Mutating a nanobody against a bacterial cupin

The target is a bacterial cupin type-2 domain-containing protein.

Target sequence: MEIRRADSRPSSKGPDEYFTGSVRIDPLIEAPDPARVRASSVTFEPGARTAWHTHPLGQTLIVTAGRGWVQEWGGPKKEIGPGDVVWIPPGVKHWHGATSTTQMTHIAIQEAFEGKAVEWLEKVSDEEYDA

Starting nanobody, numbered sequentially rather than by an antibody scheme: QVQLQESGGGLVQAGGSLRLSCAASGRTYSLGNMGWFRQAPGKEREFVATVIKIWGVPVYADFVKGRFTLSRDNAKNMVYLQMNSLKPEDTAVYYCGAAPGFLSKNDIEKIDYWGQGTQVTVSS

The two are predicted to dock like this:
Amino acid sequence: MEIRRADSRPSSKGPDEYFTGSVRIDPLIEAPDPARVRASSVTFEPGARTAWHTHPLGQTLIVTAGRGWVQEWGGPKKEIGPGDVVWIPPGVKHWHGATSTTQMTHIAIQEAFEGKAVEWLEKVSDEEYDA
Amino acid sequence: QVQLQESGGGLVQAGGSLRLSCAASGRTYSLGNMGWFRQAPGKEREFVATVIKIWGVPVYADFVKGRFTLSRDNAKNMVYLQMNSLKPEDTAVYYCGAAPGFLSKNDIEKIDYWGQGTQVTVSS
């Protein structure tokens, strides 16, 4: 059994290649083989968001603070808040982030398939974000 | 403390292949990124490839262009660099580097831990 204490985990800025705006990523677990789970806590400043992306085995988001957006490609933008649980099925192109006025924090959980947990796509433009 | 140990370097003819390995030990920190860097004689150390651990997403320097493939064994804290179609210009000491945070392309100043390096020599 391993306890990863809150003050011992690294924290990083989300790479500009895959995020717009200020994003902080706090890794929670990267399970060793044969487990495949990857989990992190992600904090988006107002207006910040992911690029469009997919997950080979899907993604679960658990909102812990603030208010944010989630949107599937071709679908409506939907607001999410604390306690909401979002399931994104495998292969579904989507993005998520904070609202324009409020920080948002969520836990993100996905599984690696053949060593890869995400396929990053194009950035979400200001026009798409504001729509 | 984290210790990094490279292996797999050597002498190879142009067009040949080598596979580099980097073992991480000392488990004091959870490393965010591990990657490969190189330094040719008389030049500054430069980024080659890295992997973002939680996503398994490799990032390559532009000069790699499909010739090198980075892979990882999470259970063993190992990172590998498969180098194919080697050119004399690839001659350098190759270093494994690691940082607790995520690395953007070309973030060599953010590396906290370095290995001792392994020599790769590509003859014409």
């Amino acid at each position: 059994m391993e306890i990863r204490r809150a003050d011992s985990r690294p924290s990083s800025k989300g790479p500009d290649e895959y995020f717009t705006g200020s994003v902080r990523i706090d890794p929670l677990i990267e399970a060793p083989d044969p487990a495949r789970v990857r989990a992190s806590s992600v904090t988006f400043e107002p207006g910040a968001r992911t690029a469009w992306h997919t997950h080979p085995l899907g993604q679960t988001l658990i909102v812990t603070a603030g208010r944010g957006w989630v949107q599937e490609w071709g679908g409506p933008k939907k607001e999410i808040g604390p306690g909401d649980v979002v399931w994104i099925p495998p292969g579904v192109k989507h993005w998520h982030g904070a609202t324009s006025t409020t920080q948002m924090t969520h836990i993100a959980i996905q599984e690696a398939f053949e060593g890869k947990a995400v396929e990053w796509l194009e950035k979400v433009s200001d026009e798409e974000y504001d729509a | 403390q984290v210790q990094l140990q490279e292996s797999g370097g050597g002498l190879v003819q142009a067009g040949g292949s080598l596979r580099l390995s980097c073992a991480a030990s000392g488990r004091t920190y959870s490393l965010g990124n591990m990657g490969w860097f190189r330094q040719a004689p008389g030049k500054e150390r430069e980024f080659v490839a890295t992997v973002i651990k939680i996503w398994g997403v490799p990032v390559y320097a532009d000069f790699v262009k499909g010739r090198f493939t980075l892979s990882r064994d999470n259970a063993k804290n190992m990172v590998y660099l498969q180098m194919n179609s080697l050119k004399p210009e690839d001659t350098a000491v190759y270093y494994c580097g690691a940082a607790p945070g995520f690395l953007s392309k070309n973030d060599i100043e953010k590396i906290d831990y370095w290995g001792q390096g392994t020599q790769v020599t590509v003859s014409s």

None of these nanobodies was made or assayed, so every structure and binding outcome is a computed prediction.

1. The first variant is P58T/F102I. In CDR2, P58 has no lasting target contact, while F102 in CDR3 rests against target S12 and I25 and hydrogen-bonds to S12 through its backbone. The variant is a better predicted binder and becomes the current lead. T58 stays unengaged, but I102 keeps the hydrogen bond and lies against target P15 and I25, and binder Y29 gains contact with target R4. A compact, branched side chain may suit this nonpolar patch, although the two mutations are not separated.

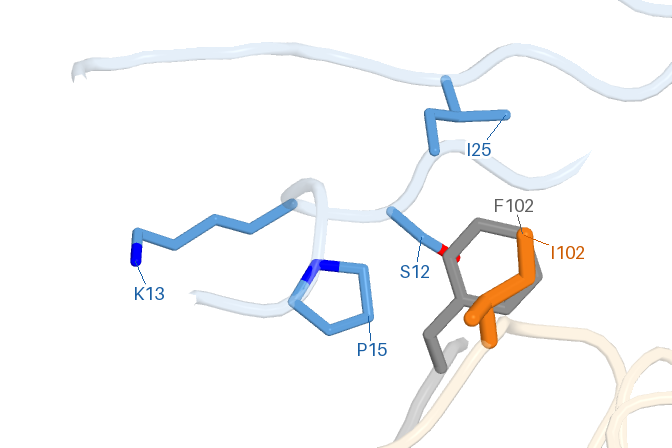
F102I beside target S12, K13, P15 and I25, with the old side chain gray, the new one orange and target residues blue. Throughout, dashed lines are the polar contacts of just the one model drawn; the description keeps to bonds found in a majority of the models.

2. S30P/I102D alters CDR1 residue S30, which grazes target R4, and the isoleucine lying against target P15 and I25. This is a far poorer predicted binder, with no reliable placement on the target. Aspartate would bring charge to a nonpolar patch, and proline could distort CDR1.

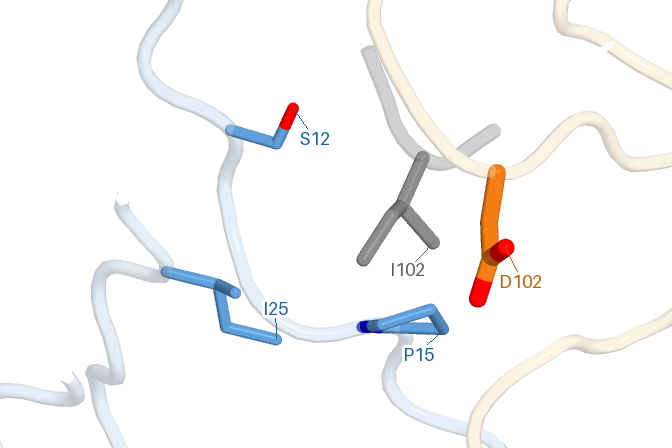
I102D laid onto the earlier design's pose, with target S12, P15 and I25.

3. S30R/K53T/S104P changes three light contacts: S30 with target R4, CDR2 residue K53 with target E30 and R38, and CDR3 residue S104 with target E17. The variant is a comparable predicted binder, and the current lead stays. T53 hydrogen-bonds to target E30 and R38, while R30 and P104 find no stable partner. Binder K105 gains a salt bridge to target E17, but I102 leaves target I25 and Y29 leaves target R4, so gains and losses may cancel.

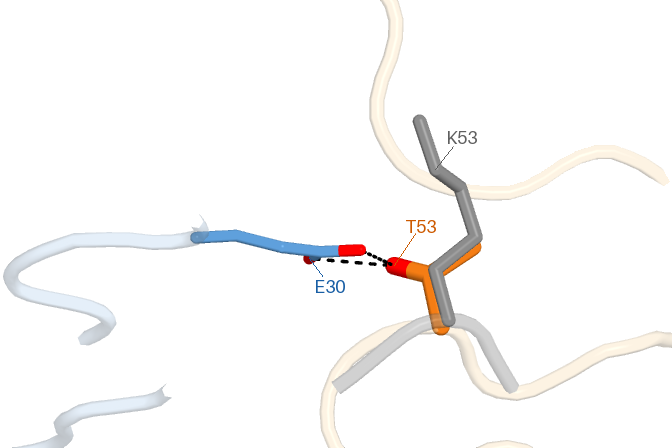
K53T beside target E30.

4. In I52Y/G101L, the original I52 of CDR2 brushes target Y18, and G101 of CDR3 brushes target S12. The result is a much poorer predicted binder whose position is uncertain. Both replacements add bulk and might crowd the loops, but such faint original contacts do not identify the cause.

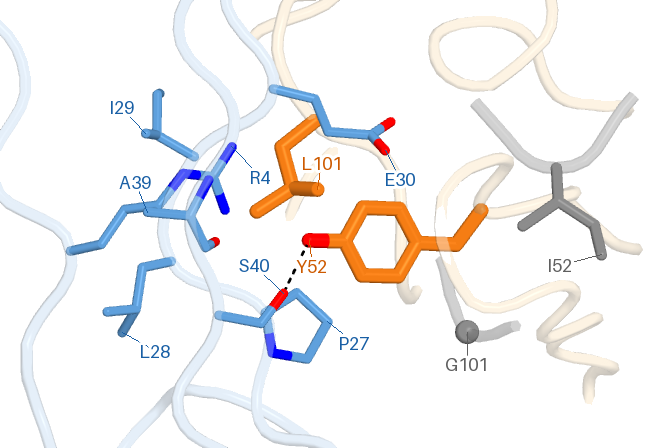
I52Y/G101L, with target R4, P27, L28, I29, E30, A39 and S40.

5. Y29F/I102L removes the hydroxyl from Y29, which hydrogen-bonds to target E2 and leans on E2 and R4, and reshapes the side chain meeting target P15 and I25. It is a poorer predicted binder. F29 loses the bond to target E2, though it reaches P32 and bonds to R4 through its backbone. L102 retains only its backbone bond to target S12. Leucine is about as hydrophobic as isoleucine, so its lost packing suggests that shape matters here.

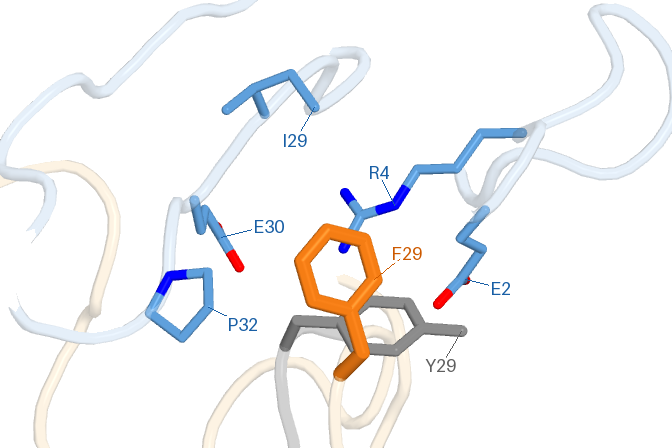
Y29F among target E2, R4, I29, E30 and P32.

6. Y29W/I54G enlarges the ring beside target E2 and R4 and deletes the side chain of I54, a CDR2 residue lying against target E30 and R38. The variant is a far poorer predicted binder, and no dependable complex emerges. Glycine would leave a gap and loosen the loop, while tryptophan may not fit where tyrosine does.

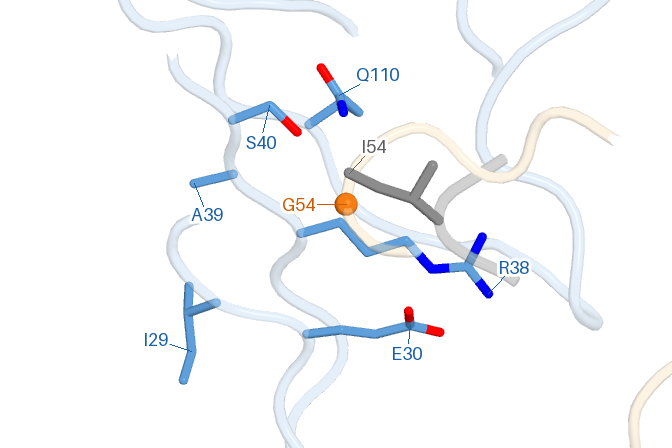
I54G, with target I29, E30, R38, A39, S40 and Q110.

7. G56Y/V57F puts aromatic rings at adjacent CDR2 positions. G56 skims target G115 and K116, and V57 skims target Y18, V118 and W120. This too is a much poorer predicted binder, with an unresolved binding mode. The rings may be too large, and the loop may need a backbone turn that glycine adopts most easily.

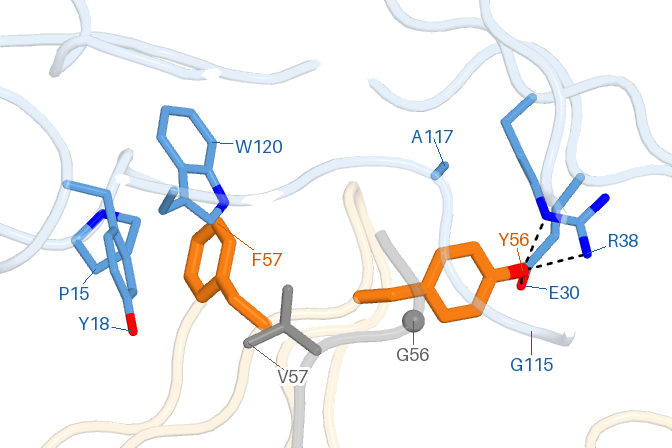
G56Y/V57F, with target P15, Y18, E30, R38, G115, A117 and W120.

8. I54N/G56D introduces polar groups where I54 meets target E30 and R38 and G56 approaches target G115 and K116. It is a far poorer predicted binder and cannot be placed with confidence. Asparagine offers less nonpolar surface than isoleucine, and even a modest side chain at binder position 56 may be costly.

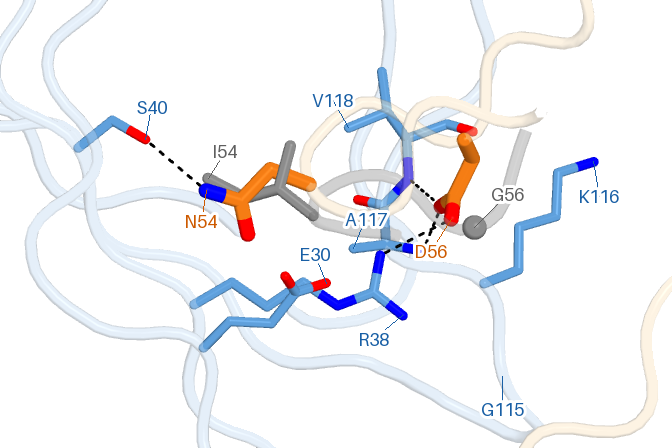
I54N/G56D, with target E30, R38, S40, G115, K116, A117 and V118.

9. S30R/G101D places charges where S30 lightly touches target R4 and G101 lightly touches target S12. The variant is a better predicted binder, and both mutations enter the current lead. R30 hydrogen-bonds to the backbone of target S8, while D101 only grazes target S11 and S12. Binder I102 adds packing with target S12, and S104 with target P15. Arginine's reach plausibly helps, but it made no such bond in variant 3, so its contribution may depend on its surroundings.

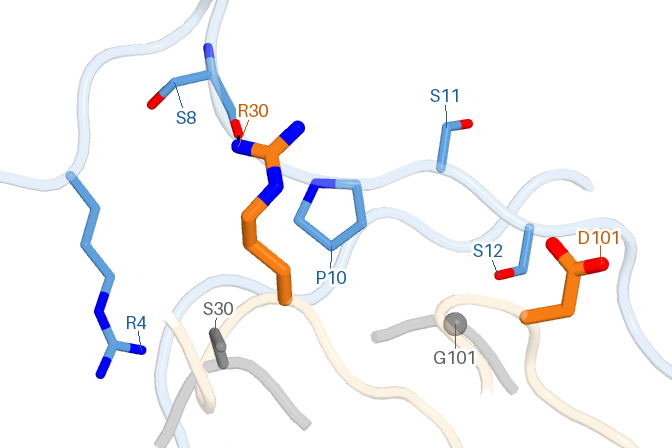
S30R/G101D near target R4, S8, P10, S11 and S12.

10. Y29F/K53T alters the tyrosine resting on target R4 and the lysine that, in the current lead, forms a salt bridge with target E30. The pair gives a much poorer predicted binder with no trustworthy pose. Losing the hydroxyl and the charge together may matter, but each mutation allowed a defined complex earlier, and the contacts do not explain so large a drop.

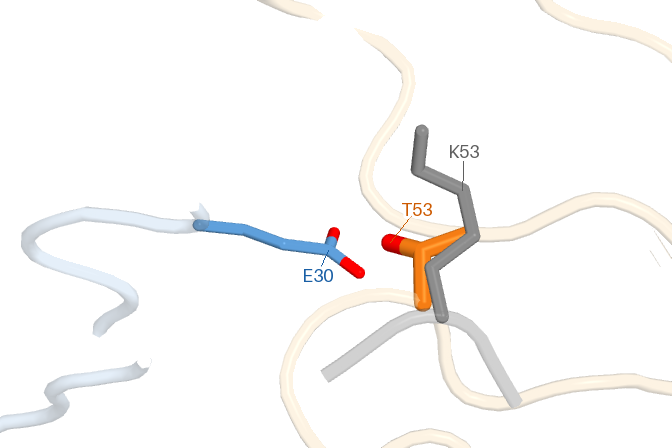
K53T next to target E30.

11. G56L/S104W enlarges the glycine near target G115 and K116 and the serine that now sits against target P15, E17 and Y18, hydrogen-bonding to E17. The variant is a far poorer predicted binder. L56 contacts target R38, A112, G115 and K116, and W104 keeps the serine's neighbors without its hydrogen bond. However, binder K53 and framework residue R72 lose their salt bridges to target E30, and R30 releases target S8. The added bulk apparently makes local contacts at the expense of the wider fit.

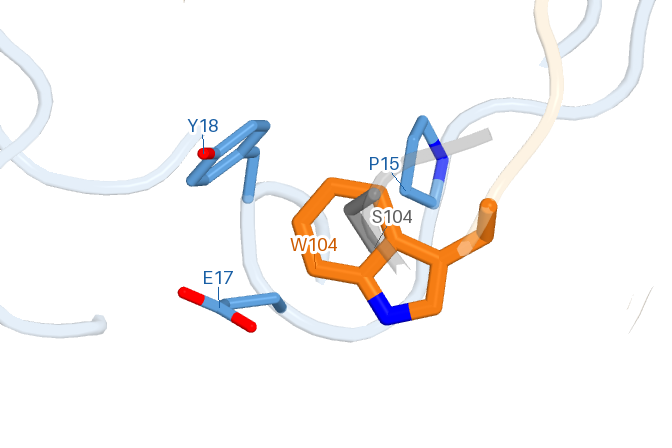
S104W against target P15, E17 and Y18.

12. K53L/G56N/S104R replaces the lysine paired with target E30, the glycine near target G115 and K116, and the serine bonded to target E17. It is a much poorer predicted binder, lacking a credible docked arrangement. Any of the three could contribute, but every variant that replaces G56 has fared badly, which points toward that position.

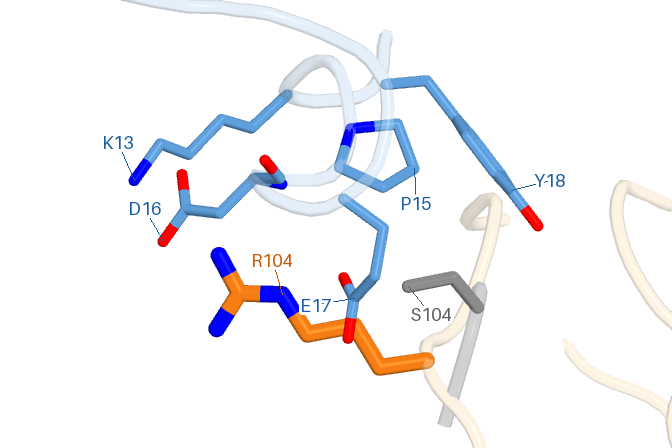
S104R laid onto the earlier design's pose, with target K13, P15, D16, E17 and Y18.

13. Y29W/I54L/S104Y/K105N affects all three CDRs. Y29 contacts target R4, I54 contacts target R38, S104 meets target P15, E17 and Y18, and K105 lies along target E17. The variant is a far poorer predicted binder, and the nanobody shifts. W29 moves to target E2 and L54 engages target E30, R38 and S40, but Y104 only brushes the surface and N105 disengages. The salt bridges to target E30 and the bond to S8 again disappear, suggesting that the new contacts do not compensate for the displacement.

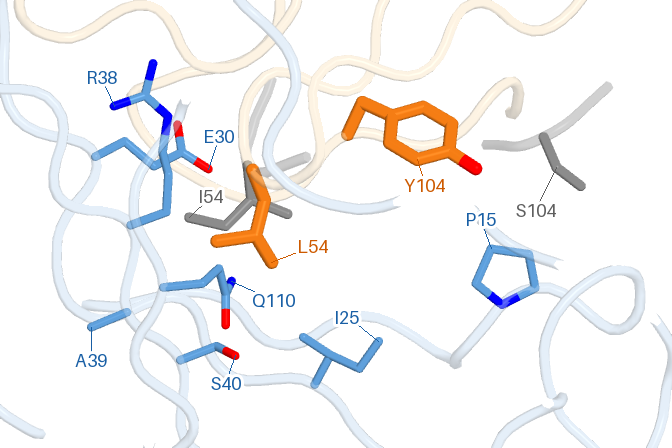
I54L/S104Y, with target P15, I25, E30, R38, A39, S40 and Q110.

14. R30S/P100D reverts the arginine bonded to the backbone of target S8 and replaces a CDR3 proline that grazes target S12. This is a poorer predicted binder. S30 touches target P10 but no longer bonds to S8, and D100 remains marginal. Binder S104 and K105 also lose their bond and packing, respectively, with target E17. The result fits a useful role for R30, though P100D may share responsibility.

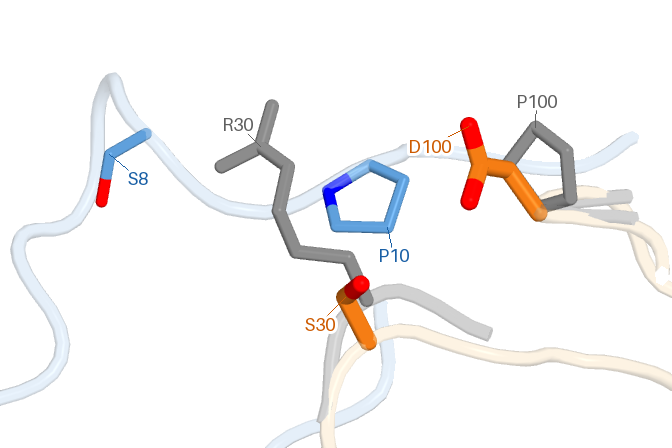
R30S/P100D near target S8 and P10.

15. N33T/S104P/D107E changes N33 in CDR1 and D107 in CDR3, neither in steady contact with the target, along with the serine that meets target P15, E17 and Y18. The variant is a better predicted binder and takes over as the current lead. P104 preserves that packing without the hydrogen bond to E17, while T33 and E107 stay unengaged. The backbone bond to target S12 passes from binder I102 to P100. Proline may steady the loop, but it accompanied no gain in variant 3, and the other mutations could act indirectly.

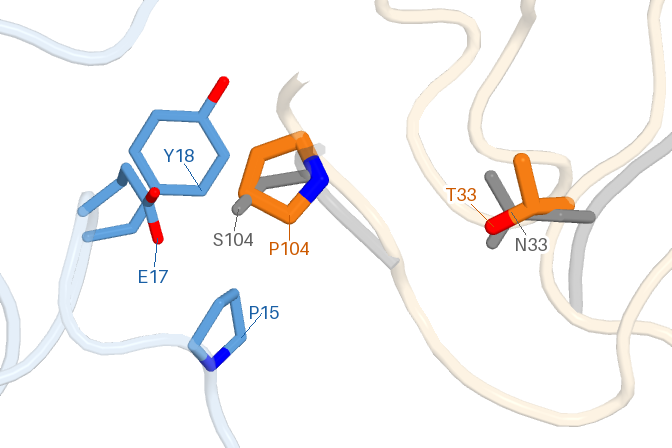
S104P/N33T, with target P15, E17 and Y18.

16. W55K/D101N/P104V replaces CDR2 residue W55, which nestles among target Y18, F19, I25, V118 and W120 and makes a backbone-to-backbone hydrogen bond with target A117. Meanwhile, D101 grazes target S12, and P104 covers target P15, E17 and Y18. The variant is a much poorer predicted binder with no convincing pose. W55K is the likeliest cause, since a slender, charged lysine cannot fill a hydrophobic pocket as an indole ring does.

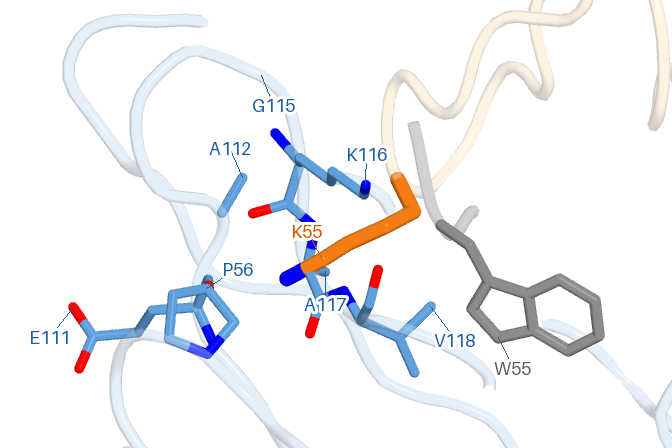
W55K laid onto the earlier design's pose, with target P56, E111, A112, G115, K116, A117 and V118.

17. In K53T/V57T/P100E/N106G, the original K53 rests against target E30, V57 skims target Y18, V118 and W120, P100 bonds through its backbone to target S12, and N106 has no lasting partner. The variant is a better predicted binder and becomes the current lead. T57 settles against target Y18 and W120 and hydrogen-bonds to W120. E100 keeps the backbone bond, T53 only brushes target E30 and R38, and G106 stays unengaged. Binder W55 also gains contact with target P15, and N74 bonds to the backbone of target D33. Threonine's valine-like shape with an added hydroxyl is an attractive explanation, though V57T is not tested alone.

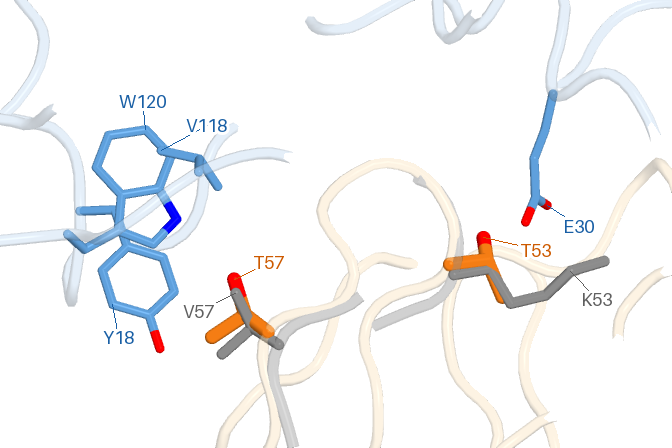
V57T/K53T, with target Y18, E30, V118 and W120.

Variant 17 is the best design overall, a far better predicted binder than the starting nanobody, with a confidently modelled interface. It carries S30R/N33T/K53T/V57T/P58T/P100E/G101D/F102I/S104P/N106G/D107E.

Final sequence: QVQLQESGGGLVQAGGSLRLSCAASGRTYRLGTMGWFRQAPGKEREFVATVITIWGTTVYADFVKGRFTLSRDNAKNMVYLQMNSLKPEDTAVYYCGAAEDILPKGEIEKIDYWGQGTQVTVSS

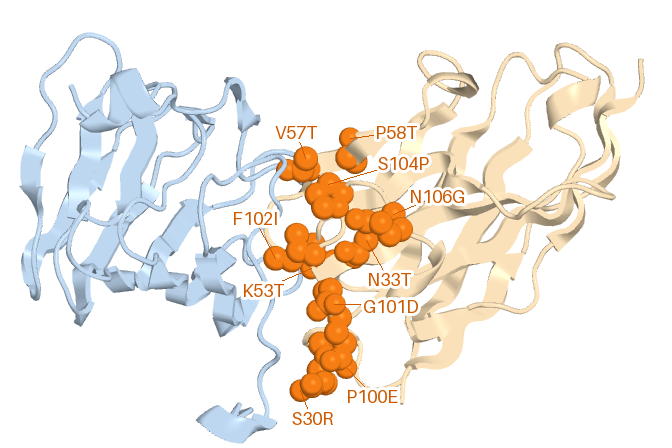
The final complex, with the target pale blue, the binder pale orange and side chains that differ from the start as orange spheres.

The predictions favor a binder that fills the target's hydrophobic pocket of P15, Y18, F19, I25, V118 and W120 with a large aromatic side chain, here W55. Compact residues suit the rim: binder T57 against target Y18 and W120, I102 against target S12, P15 and I25, and P104 against target P15, E17 and Y18. Around this core, binder R30 reaches the backbone of target S8, Y29 rests on target R4, and the backbone of E100 bonds to target S12. The acidic target residues take positive partners, binder K105 for E17 and R72 for E30, with binder N74 also bonding to E30.

The predictions disfavor replacing binder Y29, I54, W55 or G56, putting aspartate or leucine at 102, and adding large side chains at 57 or 104. Because the mutations came in groups, these are patterns rather than isolated effects, but they suggest that preserving the overall fit matters more than adding local contacts.